Designing a nanobody against ribosome-binding factor A

Our target is ribosome-binding factor A from Lentisphaerota, with this sequence: MKNYSRLDRINELLRREIADLLERMDFHLDNCLVTVSEVVASPDLRHAKVYISILGGKQMSQKEKVLHFMETHRHHLQTKIAKDIIMKYTPVLEFVIDDSIEKGDRVLSIISEMEKEQK

Our binder is a nanobody, which starts from this sequence: EVQVVESGGGLVQPGGSLRLSCAASGFTFGSDIELMGWYRQAPGNQHERVAIIGRRGRTLYPDSVKGRFTISRDNAKNTGYLQMNSLKSEDTAVYYCATYVFSAGVRLTVYWGQGTQVTVSS

Backbone model:
């Protein structure tokens, strides 16, 4: 078993909290599925990057809608995090679109096909 | 480690139906499966996501299969399903299940099955 650092535990708690809050806020985009793929807090807990994946998002306008929604509700999210998680600081959230799930699907598919041929 | 096994492929006539199953095993955290998806690849084509379903049941389909394909999941069994109706020759492909899991609770990781062949031919 890999040992969790304190920061890894905090990142997991932040990810779960932000995902739960987004679900309760009932945010939806047509033809898109939005999920939180990772949260990376700074070691001093003053900042955290929130990586958001958009599956099916084909257009820049869809990415802009997600970022606008998240930024509009940033203070609300930070307030709820402060209530639900005991930390020295409530991190200021920075929202980043994460393309890696979409890009990784292509790379992993290619690798998987090569490995099947080696059976 | 997490293993993903597809089943249910085969040969069908145009207009027919098939139900694919995707069983994920090798972990004890069923609630850790965030997304389950189905992808397909025909010879000479790039892979295409044909369905994806979130933990809470939200789904996404491309126009090419919307109304004909239905994804579902049973979280207690860590199993996903793809019901394919009104099959067309252009649906012929190898179908792959993708299971998206938070590894050690931190980073989202995808696990792929071996693929199951679906052939739609008269």
């Amino acid at each position: 078993m890999k040992n969790y650092s304190r920061l890894d535990r905090i990142n997991e708690l932040l990810r779960r909290e932000i995902a739960d809050l987004l679900e309760r806020m009932d945010f939806h985009l047509d033809n898109c599925l939005v999920t939180v793929s990772e949260v990376v807090a700074s070691p001093d807990l003053r900042h955290a990057k929130v990586y958001i994946s958009i599956l099916g998002g084909k257009q820049m306008s869809q990415k802009e809608k997600v970022l606008h929604f998240m930024e509009t509700h940033r203070h609300h999210l930070q307030t709820k995090i402060a209530k639900d998680i005991i930390m020295k600081y409530t991190p200021v959230l920075e929202f980043v679109i994460d393309d890696s799930i979409e890009k990784g699907d292509r790379v992993l598919s290619i690798i998987s096909e090569m490995e099947k041929e080696q059976k | 480690e997490v293993q993903v096994v597809e089943s249910g492929g085969g040969l069908v006539q145009p207009g027919g139906s098939l139900r694919l199953s995707c069983a994920a095993s090798g972990f004890t955290f069923g609630s850790d499966i965030e997304l389950m998806g189905w992808y397909r690849q025909a010879p000479g084509n790039q892979h295409e996501r044909v369905a994806i379903i979130g933990r809470r049941g939200r789904t996404l389909y491309p126009d090419s299969v919307k109304g004909r394909f239905t994804i579902s999941r049973d979280n207690a069994k860590n199993t996903g399903y793809l019901q394919m109706n009104s099959l067309k020759s252009e649906d012929t492909a190898v179908y792959y299940c993708a299971t998206y899991v938070f590894s050690a609770g931190v980073r989202l990781t995808v696990y792929w099955g071996q693929g199951t062949q679906v052939t739609v031919s008269s």

The site on the target combines a helical stretch carrying Arg15, Arg16, Asp20 and Glu23, strands carrying Leu33, Thr35, Ser37 and Leu55, and a later helix that includes Ile101. At the start, the binder's CDR2 lies against target Glu23 and Leu55, its CDR3 reaches Arg15, Ser37 and Ile101, and its framework meets the later helix. Residues are numbered sequentially along each chain, without an antibody numbering scheme.

Every structure here, and every judgment of whether a swap helps or hurts binding, is computed rather than measured. We compare each design with the best so far, which we call the reference.

1. The sequence containing R107G is predicted to bind the target more loosely. In the starting design, Arg107 of CDR3 forms a salt bridge with target Glu38. Glycine has no side chain to offer, and the binder can no longer be placed with confidence. The lost charge pair is a likely cause, though a more flexible loop could also contribute. The starting design remains the reference.

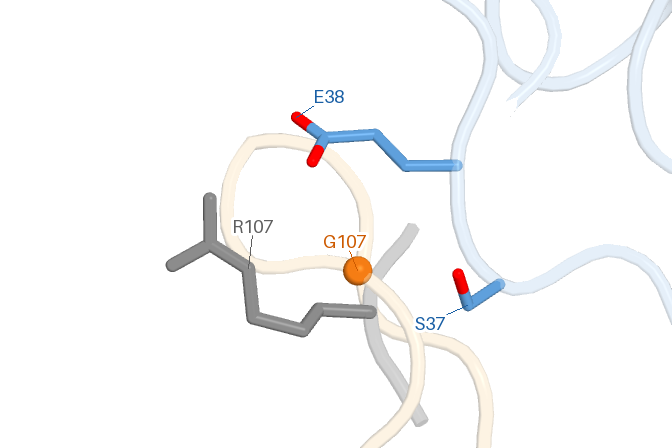
The R107G swap beside target Ser37 and Glu38, with the old side chain in gray, the new residue in orange and the target's residues in blue. Each close-up shows one of several predicted models, with close polar atoms joined by dashes; the text counts only contacts that most of the models share.

2. With V106P/L108P, predicted engagement with the target fades sharply. In the reference's CDR3, Val106 only grazes the target, while Leu108 rests on target Ser37 and Ile101. The variant yields no reliable pose. Proline restricts the backbone and lacks an amide hydrogen, so the pair may distort the loop, but we cannot separate their effects. We keep neither.

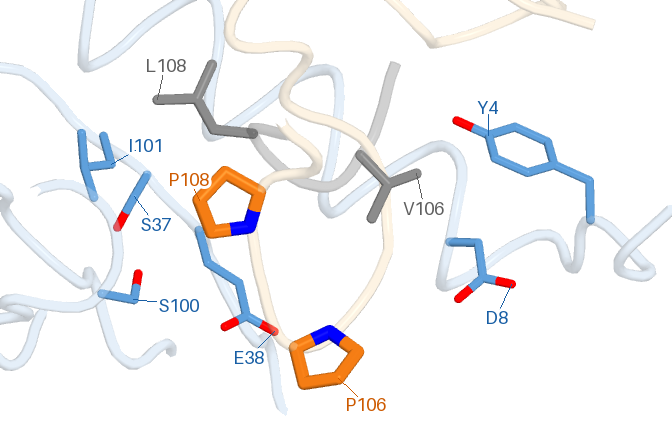
The V106P/L108P swaps, with target Asp8, Ser37, Glu38 and Ile101.

3. Between the reference and the L108F variant, the better predicted binder is the variant. Where the leucine lay on target Ser37 and Ile101, the phenylalanine lies on Ser100 and Ile101, and the pose shifts. Binder Glu34 gains a salt bridge with target Arg15, and binder Arg58 gains hydrogen bonds to the backbone of target Met25 and Phe27, while binder Gly105 loses its bond to Arg15. The benefit may come from the broader ring, the new seating, or both. This design becomes the reference.

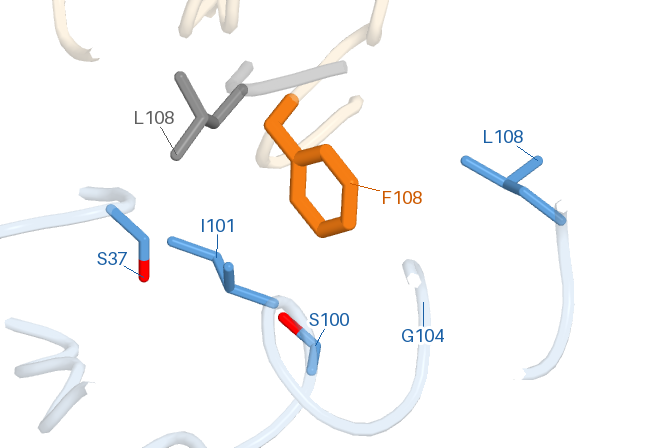
The L108F swap, with target Ser37, Ser100 and Ile101.

4. All told, the D32S/S103N variant is expected to bind more weakly. Asp32 in CDR1 forms a salt bridge with target Arg16, which the neutral serine hardly reaches. Position 103 in CDR3 only brushes target Glu12, whether it holds serine or asparagine. The missing salt bridge is therefore the likelier explanation, and new framework hydrogen bonds to target Ser112 and Glu113 apparently do not compensate. The reference stands.

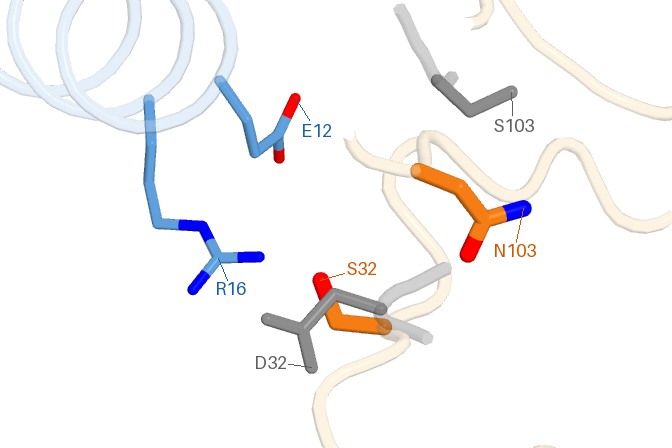
The D32S/S103N swaps, with target Glu12 and Arg16.

5. For R56F/F102L, the computed verdict is a badly impaired binder. Arg56 in CDR2 had lain against target Asp20, Glu23 and Arg24, and Phe102 in CDR3 against target Arg15, Thr35, Val36, Ser37 and Ile101. A leucine may not fill the space that the ring occupies between helices and strand. With simultaneous swaps and no trustworthy structure, that remains a guess, and both are dropped.

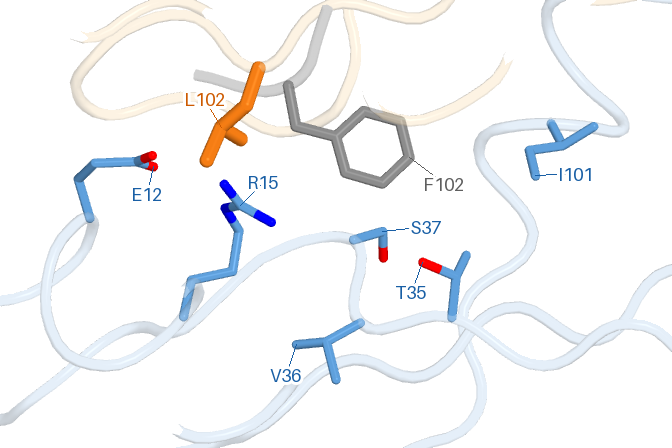
The F102L swap, with target Arg15, Thr35, Val36, Ser37 and Ile101.

6. The sequence containing F102Y alone is predicted to bind far more loosely. Tyrosine adds only a hydroxyl to the ring that sat among target Arg15, Val36 and their neighbours, yet no convincing pose emerges. We can infer that this spot has little room for the extra atom, or no good partner for a buried polar group. The binder keeps Phe102.

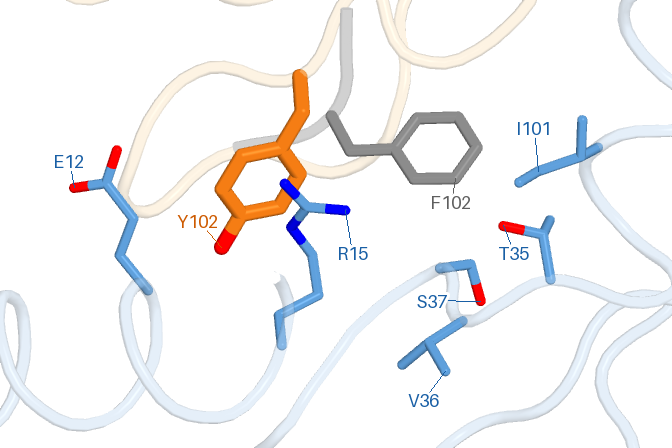
The F102Y swap, with target Glu12, Arg15, Thr35, Val36, Ser37 and Ile101.

7. The F108G variant's modelled engagement falls steeply. The ring that covered target Ser100 and Ile101 is gone, and the glycine scarcely meets Ser37. Elsewhere, binder Phe102 loses touch with target Thr35, and binder Arg58 loses its bond to target Met25. Position 108 of the binder seems to need a hydrophobic side chain against Ile101, perhaps also to steady the loop. The reference is unchanged.

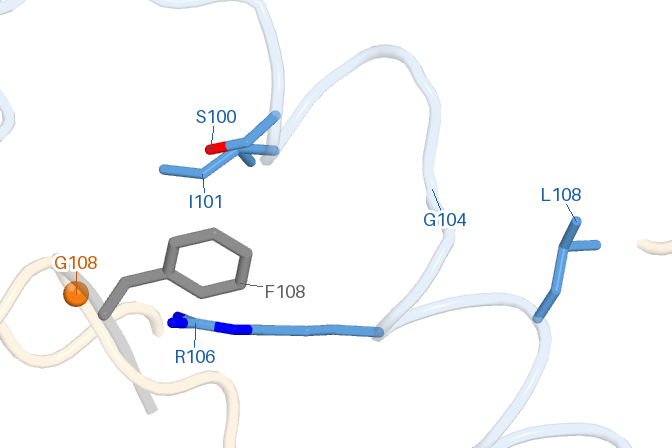
The F108G swap, with target Ser100, Ile101 and Gly104.

8. Of the reference and the L35V/G54A/R58K variant, the better predicted binder is the reference, by a wide margin. There, Leu35 of CDR1 rests on target Thr35 and Leu55. In CDR2, Gly54 skims target Glu23 and Leu33, and Arg58 hydrogen-bonds to the backbone of target Glu23, Met25 and Phe27. The variant has no dependable pose to inspect. Valine's shorter reach, alanine's added methyl or lysine's more limited hydrogen bonding could each be responsible, and none is carried forward.

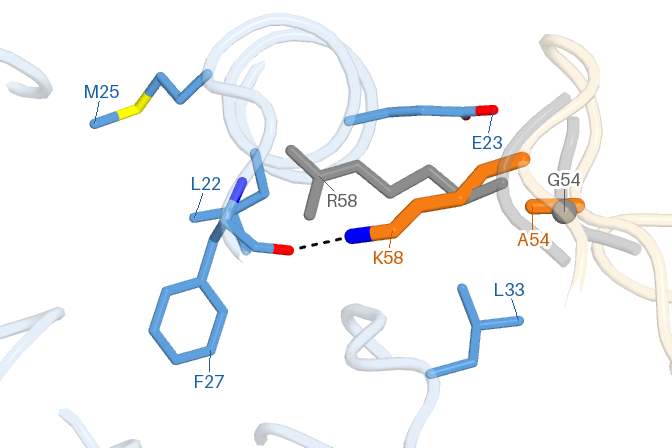
The G54A/R58K swaps, with target Glu23, Met25, Phe27 and Leu33.

9. On balance, D32Y/G105N is predicted to bind more weakly. Binder Tyr32 trades the aspartate's salt bridge for packing against target Arg16 and a hydrogen bond to Arg15. In CDR3, Asn105 contacts target Tyr4 and Asp8, but gives up the glycine's backbone bond to Glu38. Binder Phe102 also comes away from target Thr35, Val36 and Ile101. The new contacts may be worth less than the polar ones they replace, and we stay with the reference.

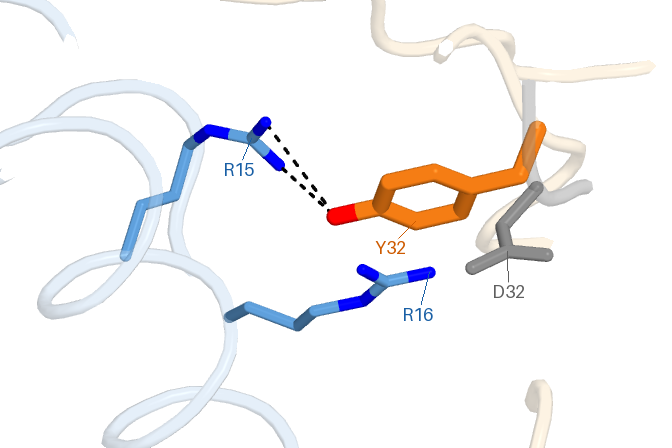
The D32Y swap, with target Arg15 and Arg16.

10. For R56L/R58K/A104I, the computed verdict is a greatly improved binder. In CDR2, Leu56 keeps the arginine's packing and its backbone bond to target Glu23, without placing a positive charge beside target Arg24. Lys58 gives up the bonds to target Met25 and Phe27, lies on Glu23 and Leu33, and bonds to Glu23 through its own backbone. In CDR3, Ala104 touched only target Asp8, whereas isoleucine also reaches Tyr4, Arg9 and Glu12. Less repulsion and broader packing are plausible reasons, though no swap is isolated. Notice that binder Phe102 loses the same contacts as in design 9, so that loss alone is a poor explanation of the earlier result. All three swaps enter the reference.

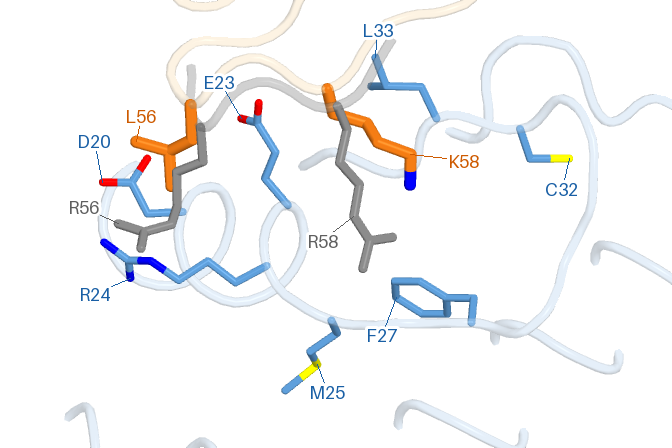
The R56L/R58K swaps, with target Asp20, Glu23, Arg24, Met25, Phe27 and Leu33.

11. The sequence containing D32L/L60K/G105A is expected to bind much more loosely. Binder Leu32 still touches target Arg16 but cannot pair with its charge. In CDR2, Lys60 stays against target Asn31 and Cys32, losing Leu55 and bonding to the backbone of Leu29. Binder position 105 makes little contact before or after. The pose shifts, and framework Lys66 loses its bond to target Asn31. The cost may lie in the broken salt bridge or in bringing a charge near a hydrophobic patch. We set this design aside.

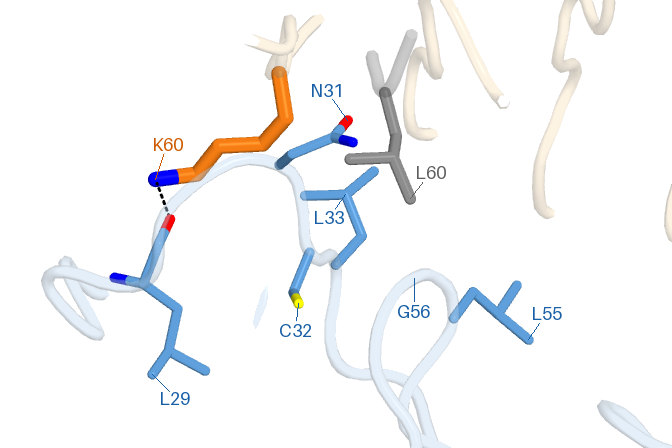
The L60K swap, with target Leu29, Asn31, Cys32 and Leu55.

12. With D32Y/L56Y/V110Y, predicted engagement weakens greatly. Binder Tyr32 bonds to target Glu12 and leans on Arg16, with no salt bridge. Binder Tyr56 bonds to target Asp20 but leaves Arg24. In CDR3, Tyr110 reaches target Gly104, where valine had no steady partner. Each tyrosine thus adds hydrogen bonding, and apart from the lost charge pair, the contacts do little to explain so large a drop. The reference holds.

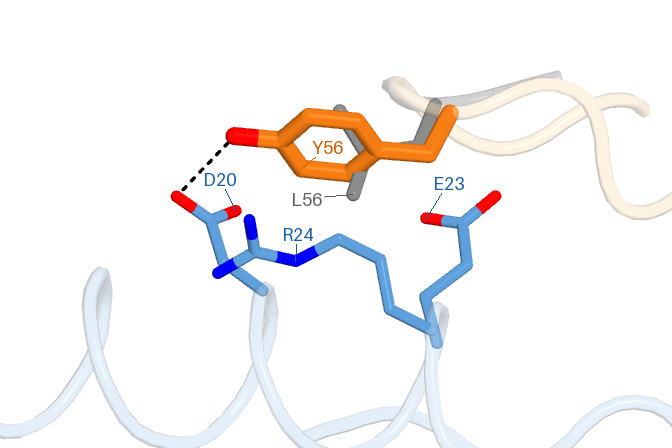
The L56Y swap, with target Asp20, Glu23 and Arg24.

13. Between the reference and L60T/F108L, the better predicted binder is the variant. Binder Thr60 keeps target Asn31 and Cys32 and exchanges Leu55 for Leu33. Binder position 108, a leucine again, rests on target Ser37 and Ile101 and now bonds to Ser37 backbone to backbone. As the pose shifts, binder Leu35 settles on target Thr35 and Leu55 and binder Gly30 bonds to target Arg16, although salt bridges to target Arg15 and Glu102 are lost. Phenylalanine beat leucine in design 3, so either that preference depends on the surroundings or Thr60 outweighs it. This design becomes the reference.

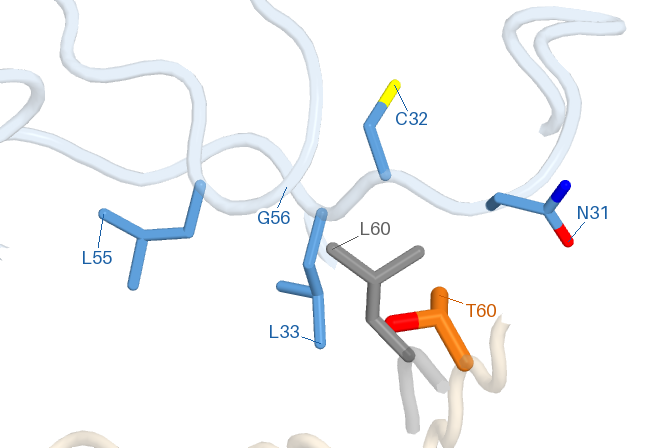
The L60T swap, with target Asn31, Cys32, Leu33 and Leu55.

14. Taken together, D32T/Y100F/F102Y is predicted to bind more weakly. Binder Thr32 loses the salt bridge and hardly meets target Arg16. In CDR3, Phe100 covers target Leu55 and Ile101 just as the tyrosine did. Tyr102 touches target Glu12 and Arg15, abandoning the phenylalanine's contacts with Arg16, Ala19 and Val36, and nearby backbone bonds to Arg15 disappear. Designs 4 and 6 make positions 32 and 102 the likely sources of the loss. None of these swaps is kept.

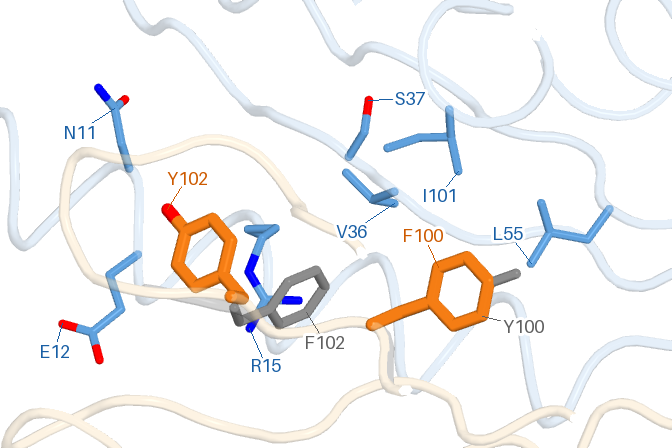
The Y100F/F102Y swaps, with target Glu12, Arg15, Val36, Leu55 and Ile101.

15. For I52T/K58Y/F102W, the computed verdict is a severely impaired binder. In CDR2, Thr52 retains target Leu33 but loses the isoleucine's contact with Leu55, and Tyr58 stays on target Glu23 but loses the lysine's bond to the Met25 backbone. Binder Trp102 still lies on target Arg15, Arg16 and Ala19. It bonds to the Val36 backbone instead of packing there, and its backbone bond to Arg16 is gone. Thinner hydrophobic cover or an oversized ring could be to blame, and the reference stays.

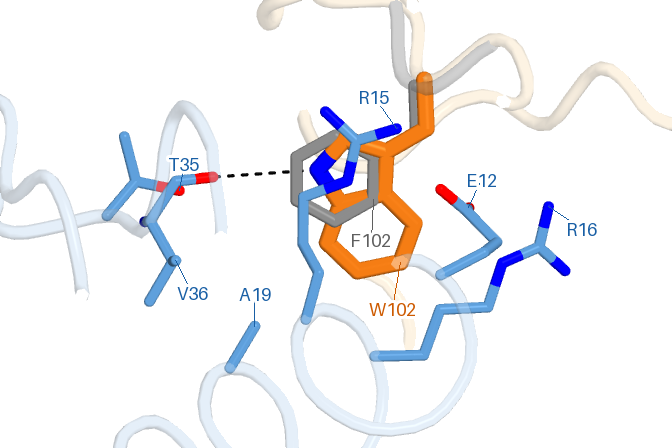
The F102W swap, with target Arg15, Arg16, Ala19 and Val36.

The best overall is design 13, which is predicted to bind far better than the start and has a confidently modelled interface. It carries R56L/R58K/L60T/A104I, with position 108 back at its original leucine.

Here is its sequence: EVQVVESGGGLVQPGGSLRLSCAASGFTFGSDIELMGWYRQAPGNQHERVAIIGRLGKTTYPDSVKGRFTISRDNAKNTGYLQMNSLKSEDTAVYYCATYVFSIGVRLTVYWGQGTQVTVSS

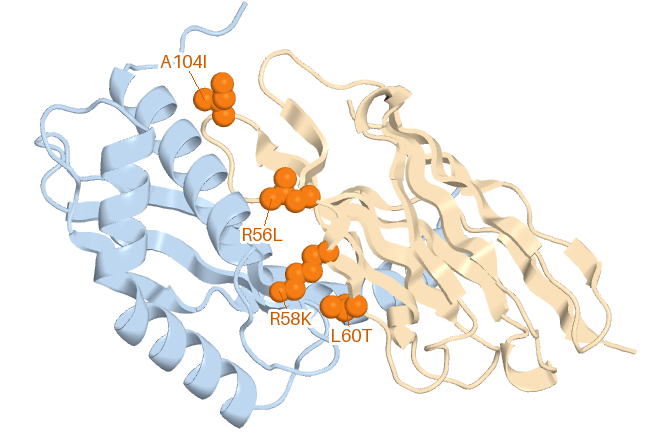
The whole final complex, with the target in pale blue, the binder in pale orange and the side chains that differ from the start as orange spheres.

So what does this target want? In CDR3, the predictions favor phenylalanine at 102, against target Arg15, Arg16, Ala19 and Val36, and leucine or phenylalanine at 108, against target Ile101. They also prefer arginine to glycine at 107, near acidic target residues. Single swaps support these preferences.

The other lessons come from grouped swaps and are less certain. The predictions favor binder Asp32 opposite target Arg16, since every design that replaces it fares worse. They favor an uncharged leucine at 56 beside target Arg24, together with lysine at 58 by Glu23 and isoleucine at 104 over Tyr4, Asp8 and Glu12. Around target Leu33 and Leu55, they favor the binder's aliphatic Leu35 and Ile52, with a small, neutral Thr60 alongside.

The predictions argue against replacing Phe102 even with a close relative, stripping the side chain from binder position 107 or 108, or putting prolines at 106 and 108 together. They also caution against trading the Asp32 salt bridge for bulkier residues, even when those bring new contacts.